The site on this DUF4926 domain-containing protein, from the Terrabacteria group, posed a problem of mixed chemistry. Its strands displayed aromatic and aliphatic side chains alongside glutamates, threonines and a histidine, so a binder had to cover nonpolar surface without stranding the polar groups next to it.

Target sequence: MSDPELFDVIELLTDVPEQNLRAGTQGTIVHQYSDEIFEIEFTNTEGETLALCALPFRQFIVVWQSEYQRWVPVVEQLVQIVARLPEKAGTEVLDFARFISVRTEHRHPTRVERVAA

The starting design was a helical minibinder of 84 residues: SLADLLIRVAALFEANKKKNAPQRLQAIRQDPELAGLSDEELSEMYLFVREADRAGKLDEIFRNPEAEFERFLRHREERRRARR

Binder helices 2 and 3 lay across a surface that included target F7, V30, H31, E41 and L52. Each round tested one mutation on the best design so far, called the reference. All structures and outcomes described here were computed, and nothing said about binding was measured.

Round 1 tested R24M in helix 2, and predicted binding was reduced. Binder R24 had formed a salt bridge with target E41 and a hydrogen bond to the backbone of target G47. Methionine is similarly long but can supply neither interaction, which probably explained why the complex could no longer be modelled with confidence. The starting design remained the reference.

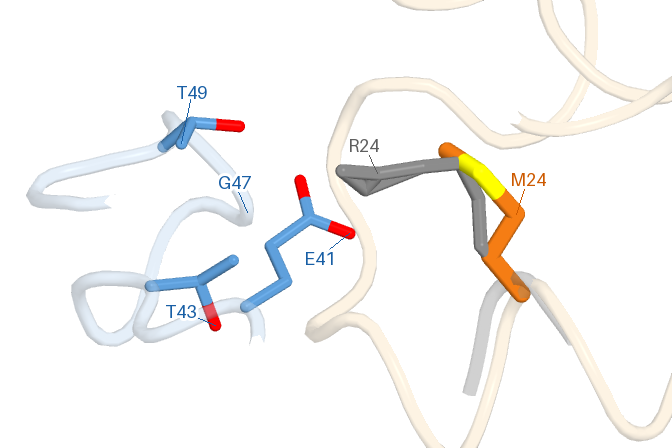
R24M near target E41, T43, G47 and T49, with the old side chain in gray, the new one in orange and target residues in blue. Each close-up shows one of several predicted models, with close polar atoms joined by dashes; the text follows the consensus of the predictions, so the two can differ.

In round 2, E51Q in helix 3 gave a better predicted binder and became the reference. The glutamate had made no consistent contact, and the glutamine only grazed target L52. Nearby, binder Y46 gained packing against target E41, R50 a hydrogen bond to target T49, and R54 packing against L52, while binder S43 lost its hydrogen bond to the target V30 backbone. Removing a negative charge near an acidic surface may have helped the helix settle.

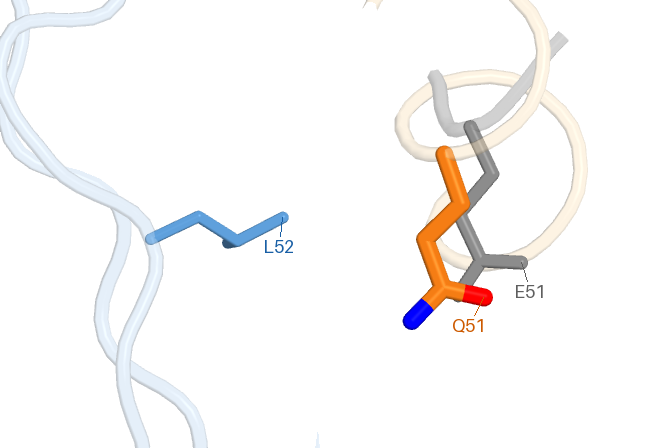
E51Q beside target L52.

Round 3 introduced D39N in helix 3, and computed binding went down sharply. Binder D39 had rested against target F7, but with asparagine there the binder had no reliable placement. That contact did not explain so large an effect from swapping a carboxylate for an amide. The mutation was dropped.

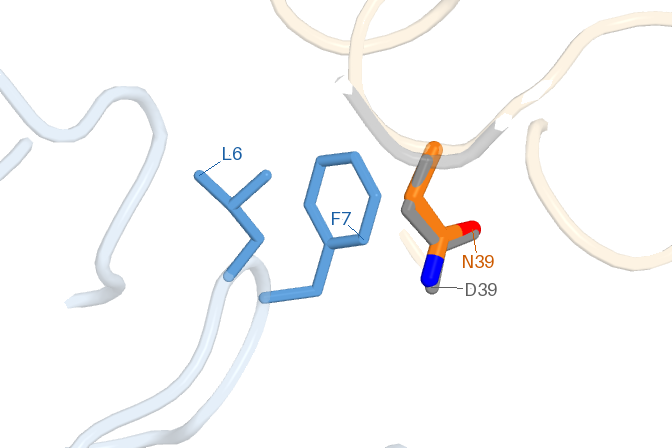
D39N with target L6 and F7.

With R54M, further along helix 3 in round 4, predicted binding was greatly improved. Both arginine and methionine lay against target T49 and L52, so the partners stayed the same. Methionine plausibly suited the threonine methyl group and the leucine better because it could cover them without bringing a charge out of water. The mutation was carried forward alongside E51Q.

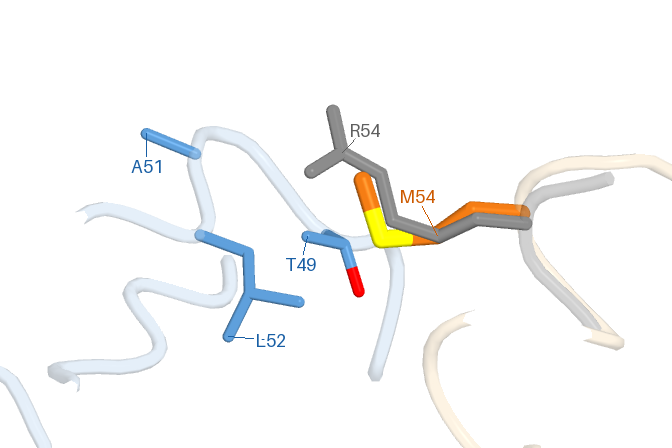
R54M with target T49, A51 and L52.

Round 5 tried D39R, which left predicted binding essentially unchanged. Arginine preserved the contact with target F7 and added a hydrogen bond to the backbone of target L6. Neither the extra bond nor the reversal of charge brought a clear benefit, and the reference kept D39.

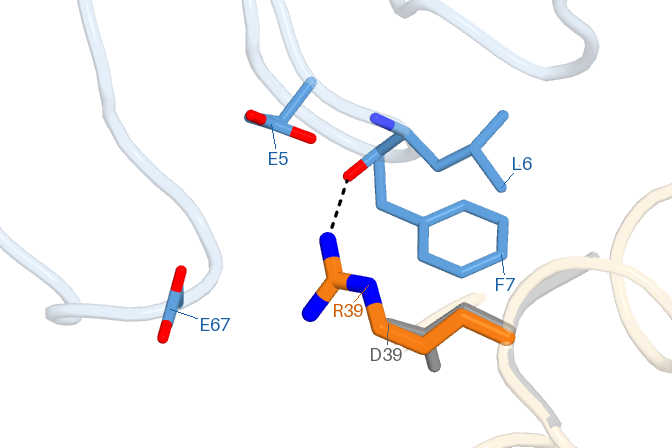
D39R with target E5, L6, F7 and E67.

L47K, in round 6, was predicted to be very harmful and was discarded. Binder L47 had nestled against target H31, E39 and L52 from the middle of helix 3, and the lysine variant yielded no dependable model of the complex. Although E39 offered a possible charge partner, losing the branched nonpolar side chain and partly burying an amine probably cost more than any pairing could repay.

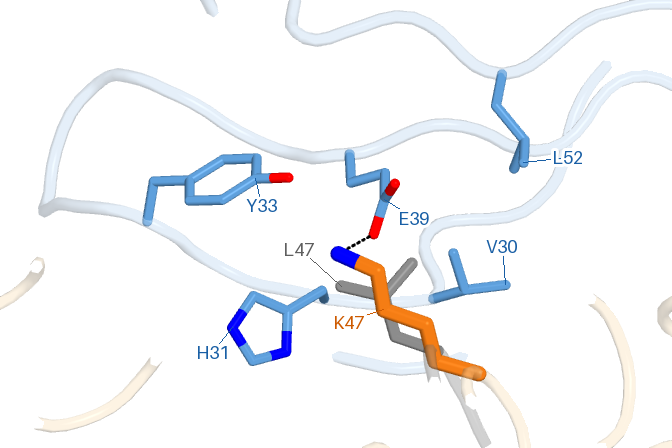
L47K among target V30, H31, Y33, E39 and L52.

Round 7 made the mutation Y46V in helix 3, producing a much poorer predicted binder. The binder's tyrosine had lain against target V30 and E41 and hydrogen-bonded to E41. Valine lacks both its reach and its hydroxyl, and the binder's position became uncertain. Either loss could have been responsible, and Y46 stayed.

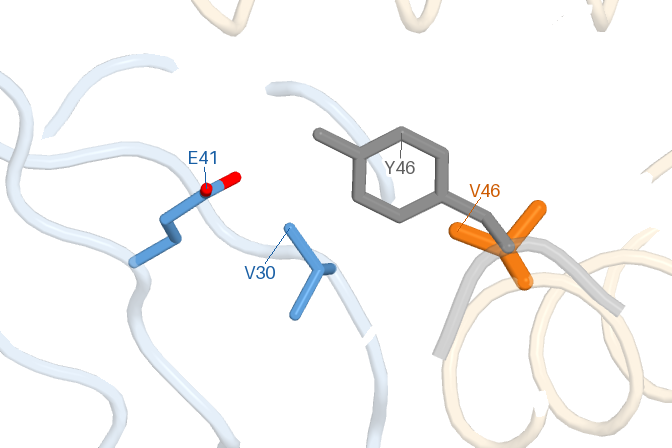
Y46V with target V30 and E41.

In round 8, R83V near the end of helix 5 was predicted to be harmless but no real help. Valine touched target Y33 as arginine had, and binder R50 gained packing against target T49. This peripheral contact seemed not to need a long or charged side chain. The reference was retained.

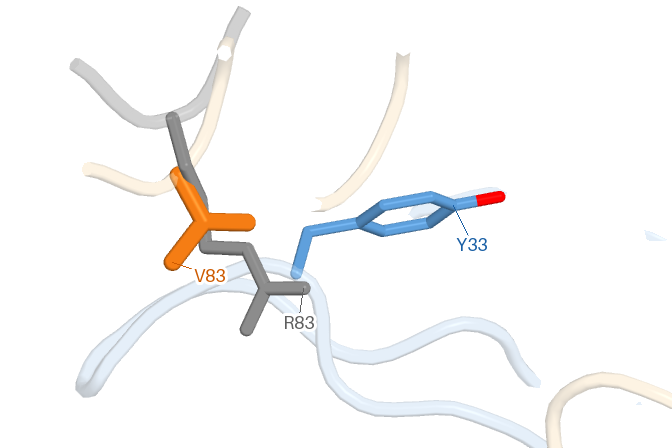
R83V beside target Y33.

Round 9 tested Y46F, and the predicted effect was strongly negative. Phenylalanine kept the ring that had covered target V30 and E41, yet no trustworthy arrangement of the complex emerged. Since only the hydroxyl had been removed, the hydrogen bond to E41 was probably central to the role of Y46, a reading that also fit the valine result. Tyrosine was kept.

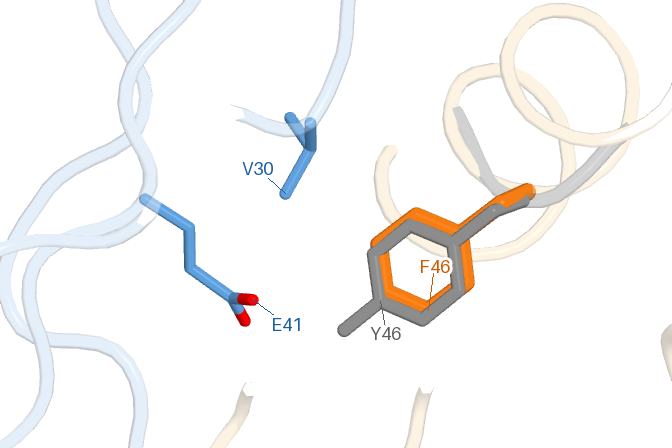
Y46F with target V30 and E41.

Computed binding fell steeply with L25F in round 10. Binder L25, in helix 2, had sat against target F7, and the phenylalanine variant could not be docked convincingly. Two aromatic rings can pair well, but the space here was probably too tight or wrongly shaped for the larger, flatter side chain. The mutation was rejected.

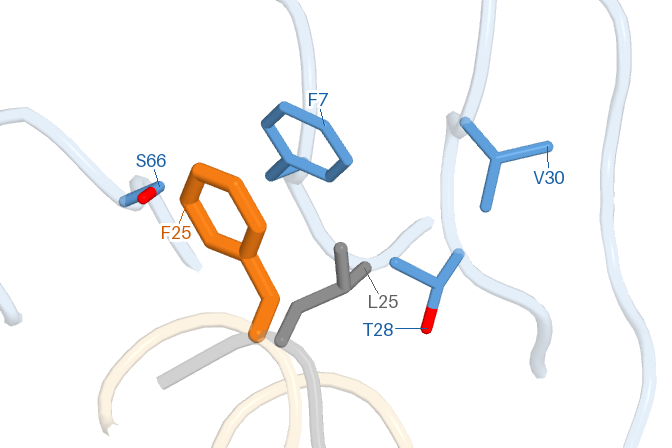
L25F with target F7, T28, V30 and S66.

Round 11 brought R50V to helix 3, and computed binding went up. In the reference, binder R50 had packed against target E41 and L52, with a salt bridge to E41 and a hydrogen bond to target T49. Valine kept only the packing. Binder A21 also lost its backbone hydrogen bond to target T43, and binder R83 its packing against target Y33.

The lost contacts did not account for the gain. One possibility was that E41, already served by binder R24 and Y46, had little need of another arginine, while a compact nonpolar group fitted better beside L52. R50V joined E51Q and R54M in the reference.

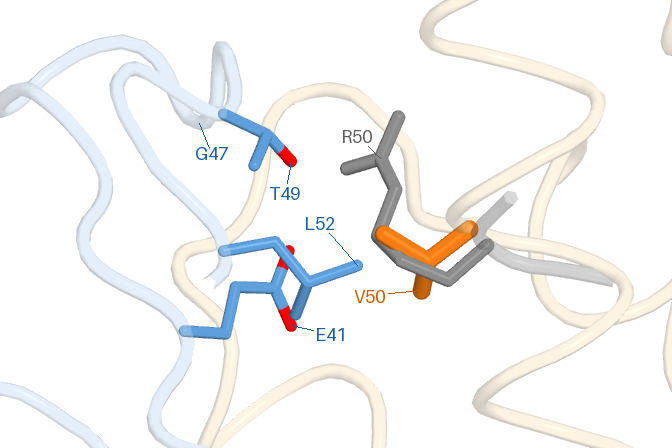
R50V with target E41, G47, T49 and L52.

S43A in helix 3, the mutation of round 12, greatly reduced predicted binding. Alanine still touched target L6 and F7 but could not make the serine's hydrogen bond to target H31. Elsewhere, binder V50 gained contact with target T49, and binder A21 lost contact with target E41. The missing hydroxyl was the likeliest cause, and serine was retained.

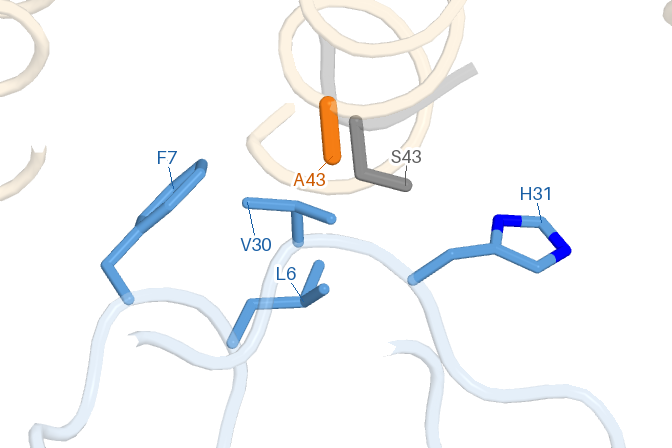
S43A with target L6, F7, V30 and H31.

Round 13 tested R29V in helix 2, which made a poorer predicted binder and was not kept. Valine maintained the contact with target F7 but gave up the arginine's hydrogen bond to target S66. Binder Q26 picked up a bond to S66 and packing against target W64, and binder A21 regained its backbone bond to target T43. However, A21 lost contact with target T28, and binder V50 with target E41. The rearrangement apparently did not make up for a side chain able to reach both F7 and S66.

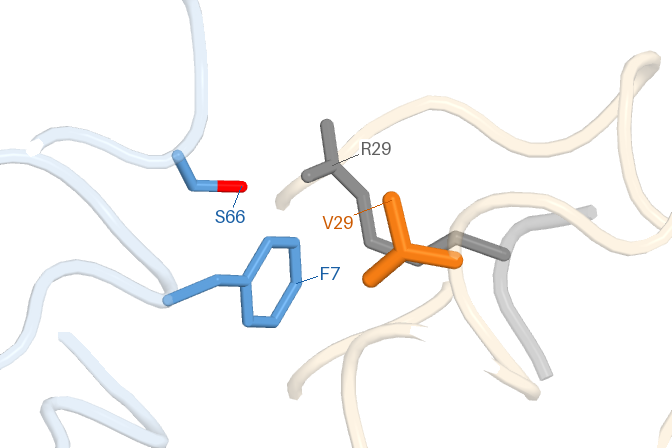
R29V with target F7 and S66.

Round 14 applied D39N to a reference that now carried R54M and R50V, and predicted binding was about unchanged. Asparagine leaned on target F7 just as aspartate did. The contrast with round 3 suggested that the earlier interface had been more fragile, or the earlier prediction less dependable, and argued against a strict need for negative charge here. D39 stayed in place.

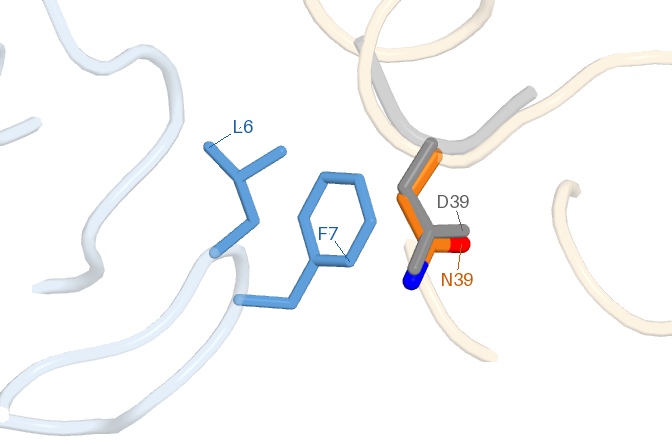
D39N with target L6 and F7.

For K18R, in a binder loop in round 15, the predicted effect was neutral. Lysine and arginine both only brushed target E46 and G47. Exchanging one positive side chain for another at so loose a contact seemed to matter little, and the reference stood.

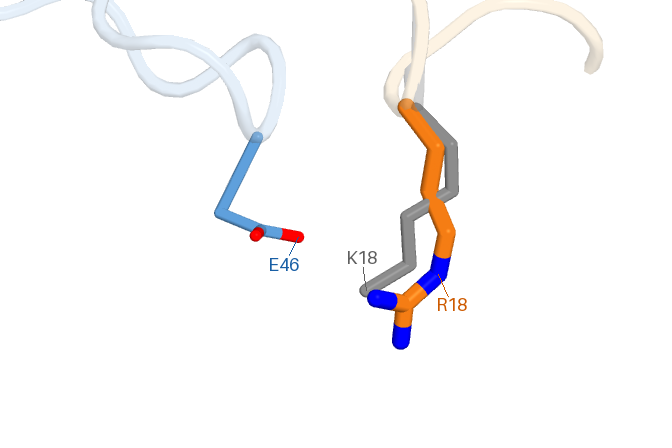
K18R near target E46.

Round 16 tested S43R, which was predicted to be severely harmful. The binder's serine had fitted against target L6 and F7 while bonding to H31, whereas with arginine the modelling found no credible bound position. Arginine can donate hydrogen bonds but was probably too bulky. Together with the alanine result, this pointed to a need for a side chain both small and polar, and S43 was kept.

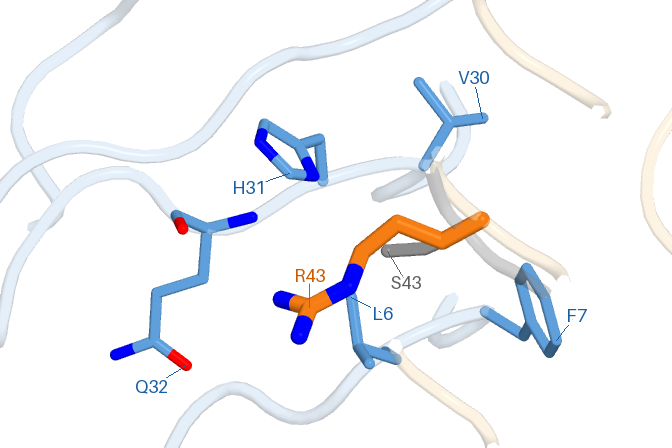
S43R with target L6, F7, V30, H31 and Q32.

In round 17, R79M in helix 5 left computed binding roughly where it was. Arginine had touched target Y33, while methionine met target H31 instead, and binder S43 regained its hydrogen bond to the target V30 backbone. These shifts offered no evident advantage, so the mutation was not adopted.

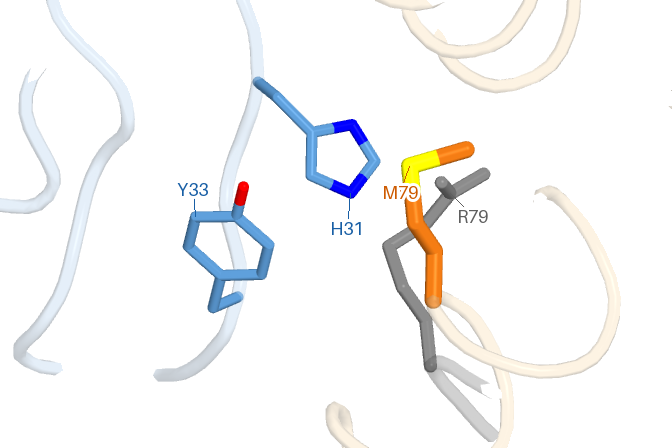
R79M with target H31 and Y33.

The best design overall was the reference from round 11, carrying E51Q, R54M and R50V. It was a far better predicted binder than the starting design, and its interface was modelled with confidence.

Its sequence was: SLADLLIRVAALFEANKKKNAPQRLQAIRQDPELAGLSDEELSEMYLFVVQADMAGKLDEIFRNPEAEFERFLRHREERRRARR

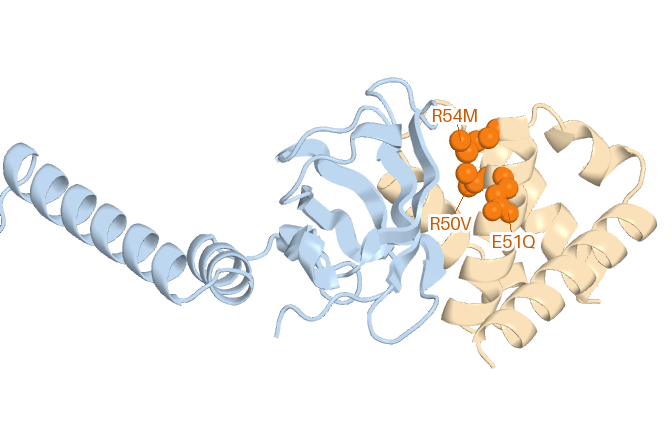
The whole final complex, with the target in pale blue, the binder in pale orange and the side chains that differ from the start as orange spheres.

The predictions favored a binder that met target E41 with R24 and Y46, the first supplying a positive charge and the second a hydroxyl on a ring. They favored a small hydrogen-bonding side chain at binder position 43, facing target H31, and the long reach of R29 toward target F7 and S66. Leucine was preferred at binder position 25, against target F7, and at 47, against target H31, E39 and L52. Near target T49 and L52, the preference was for uncharged side chains: valine at binder position 50, glutamine at 51 and methionine at 54.

Binder positions 18, 79 and 83 tolerated the substitutions tried, as did 39 once R54M was present. The predictions argued against removing the polar groups at 24, 29, 43 and 46, adding bulk at 25 or 43, and placing a lysine at 47.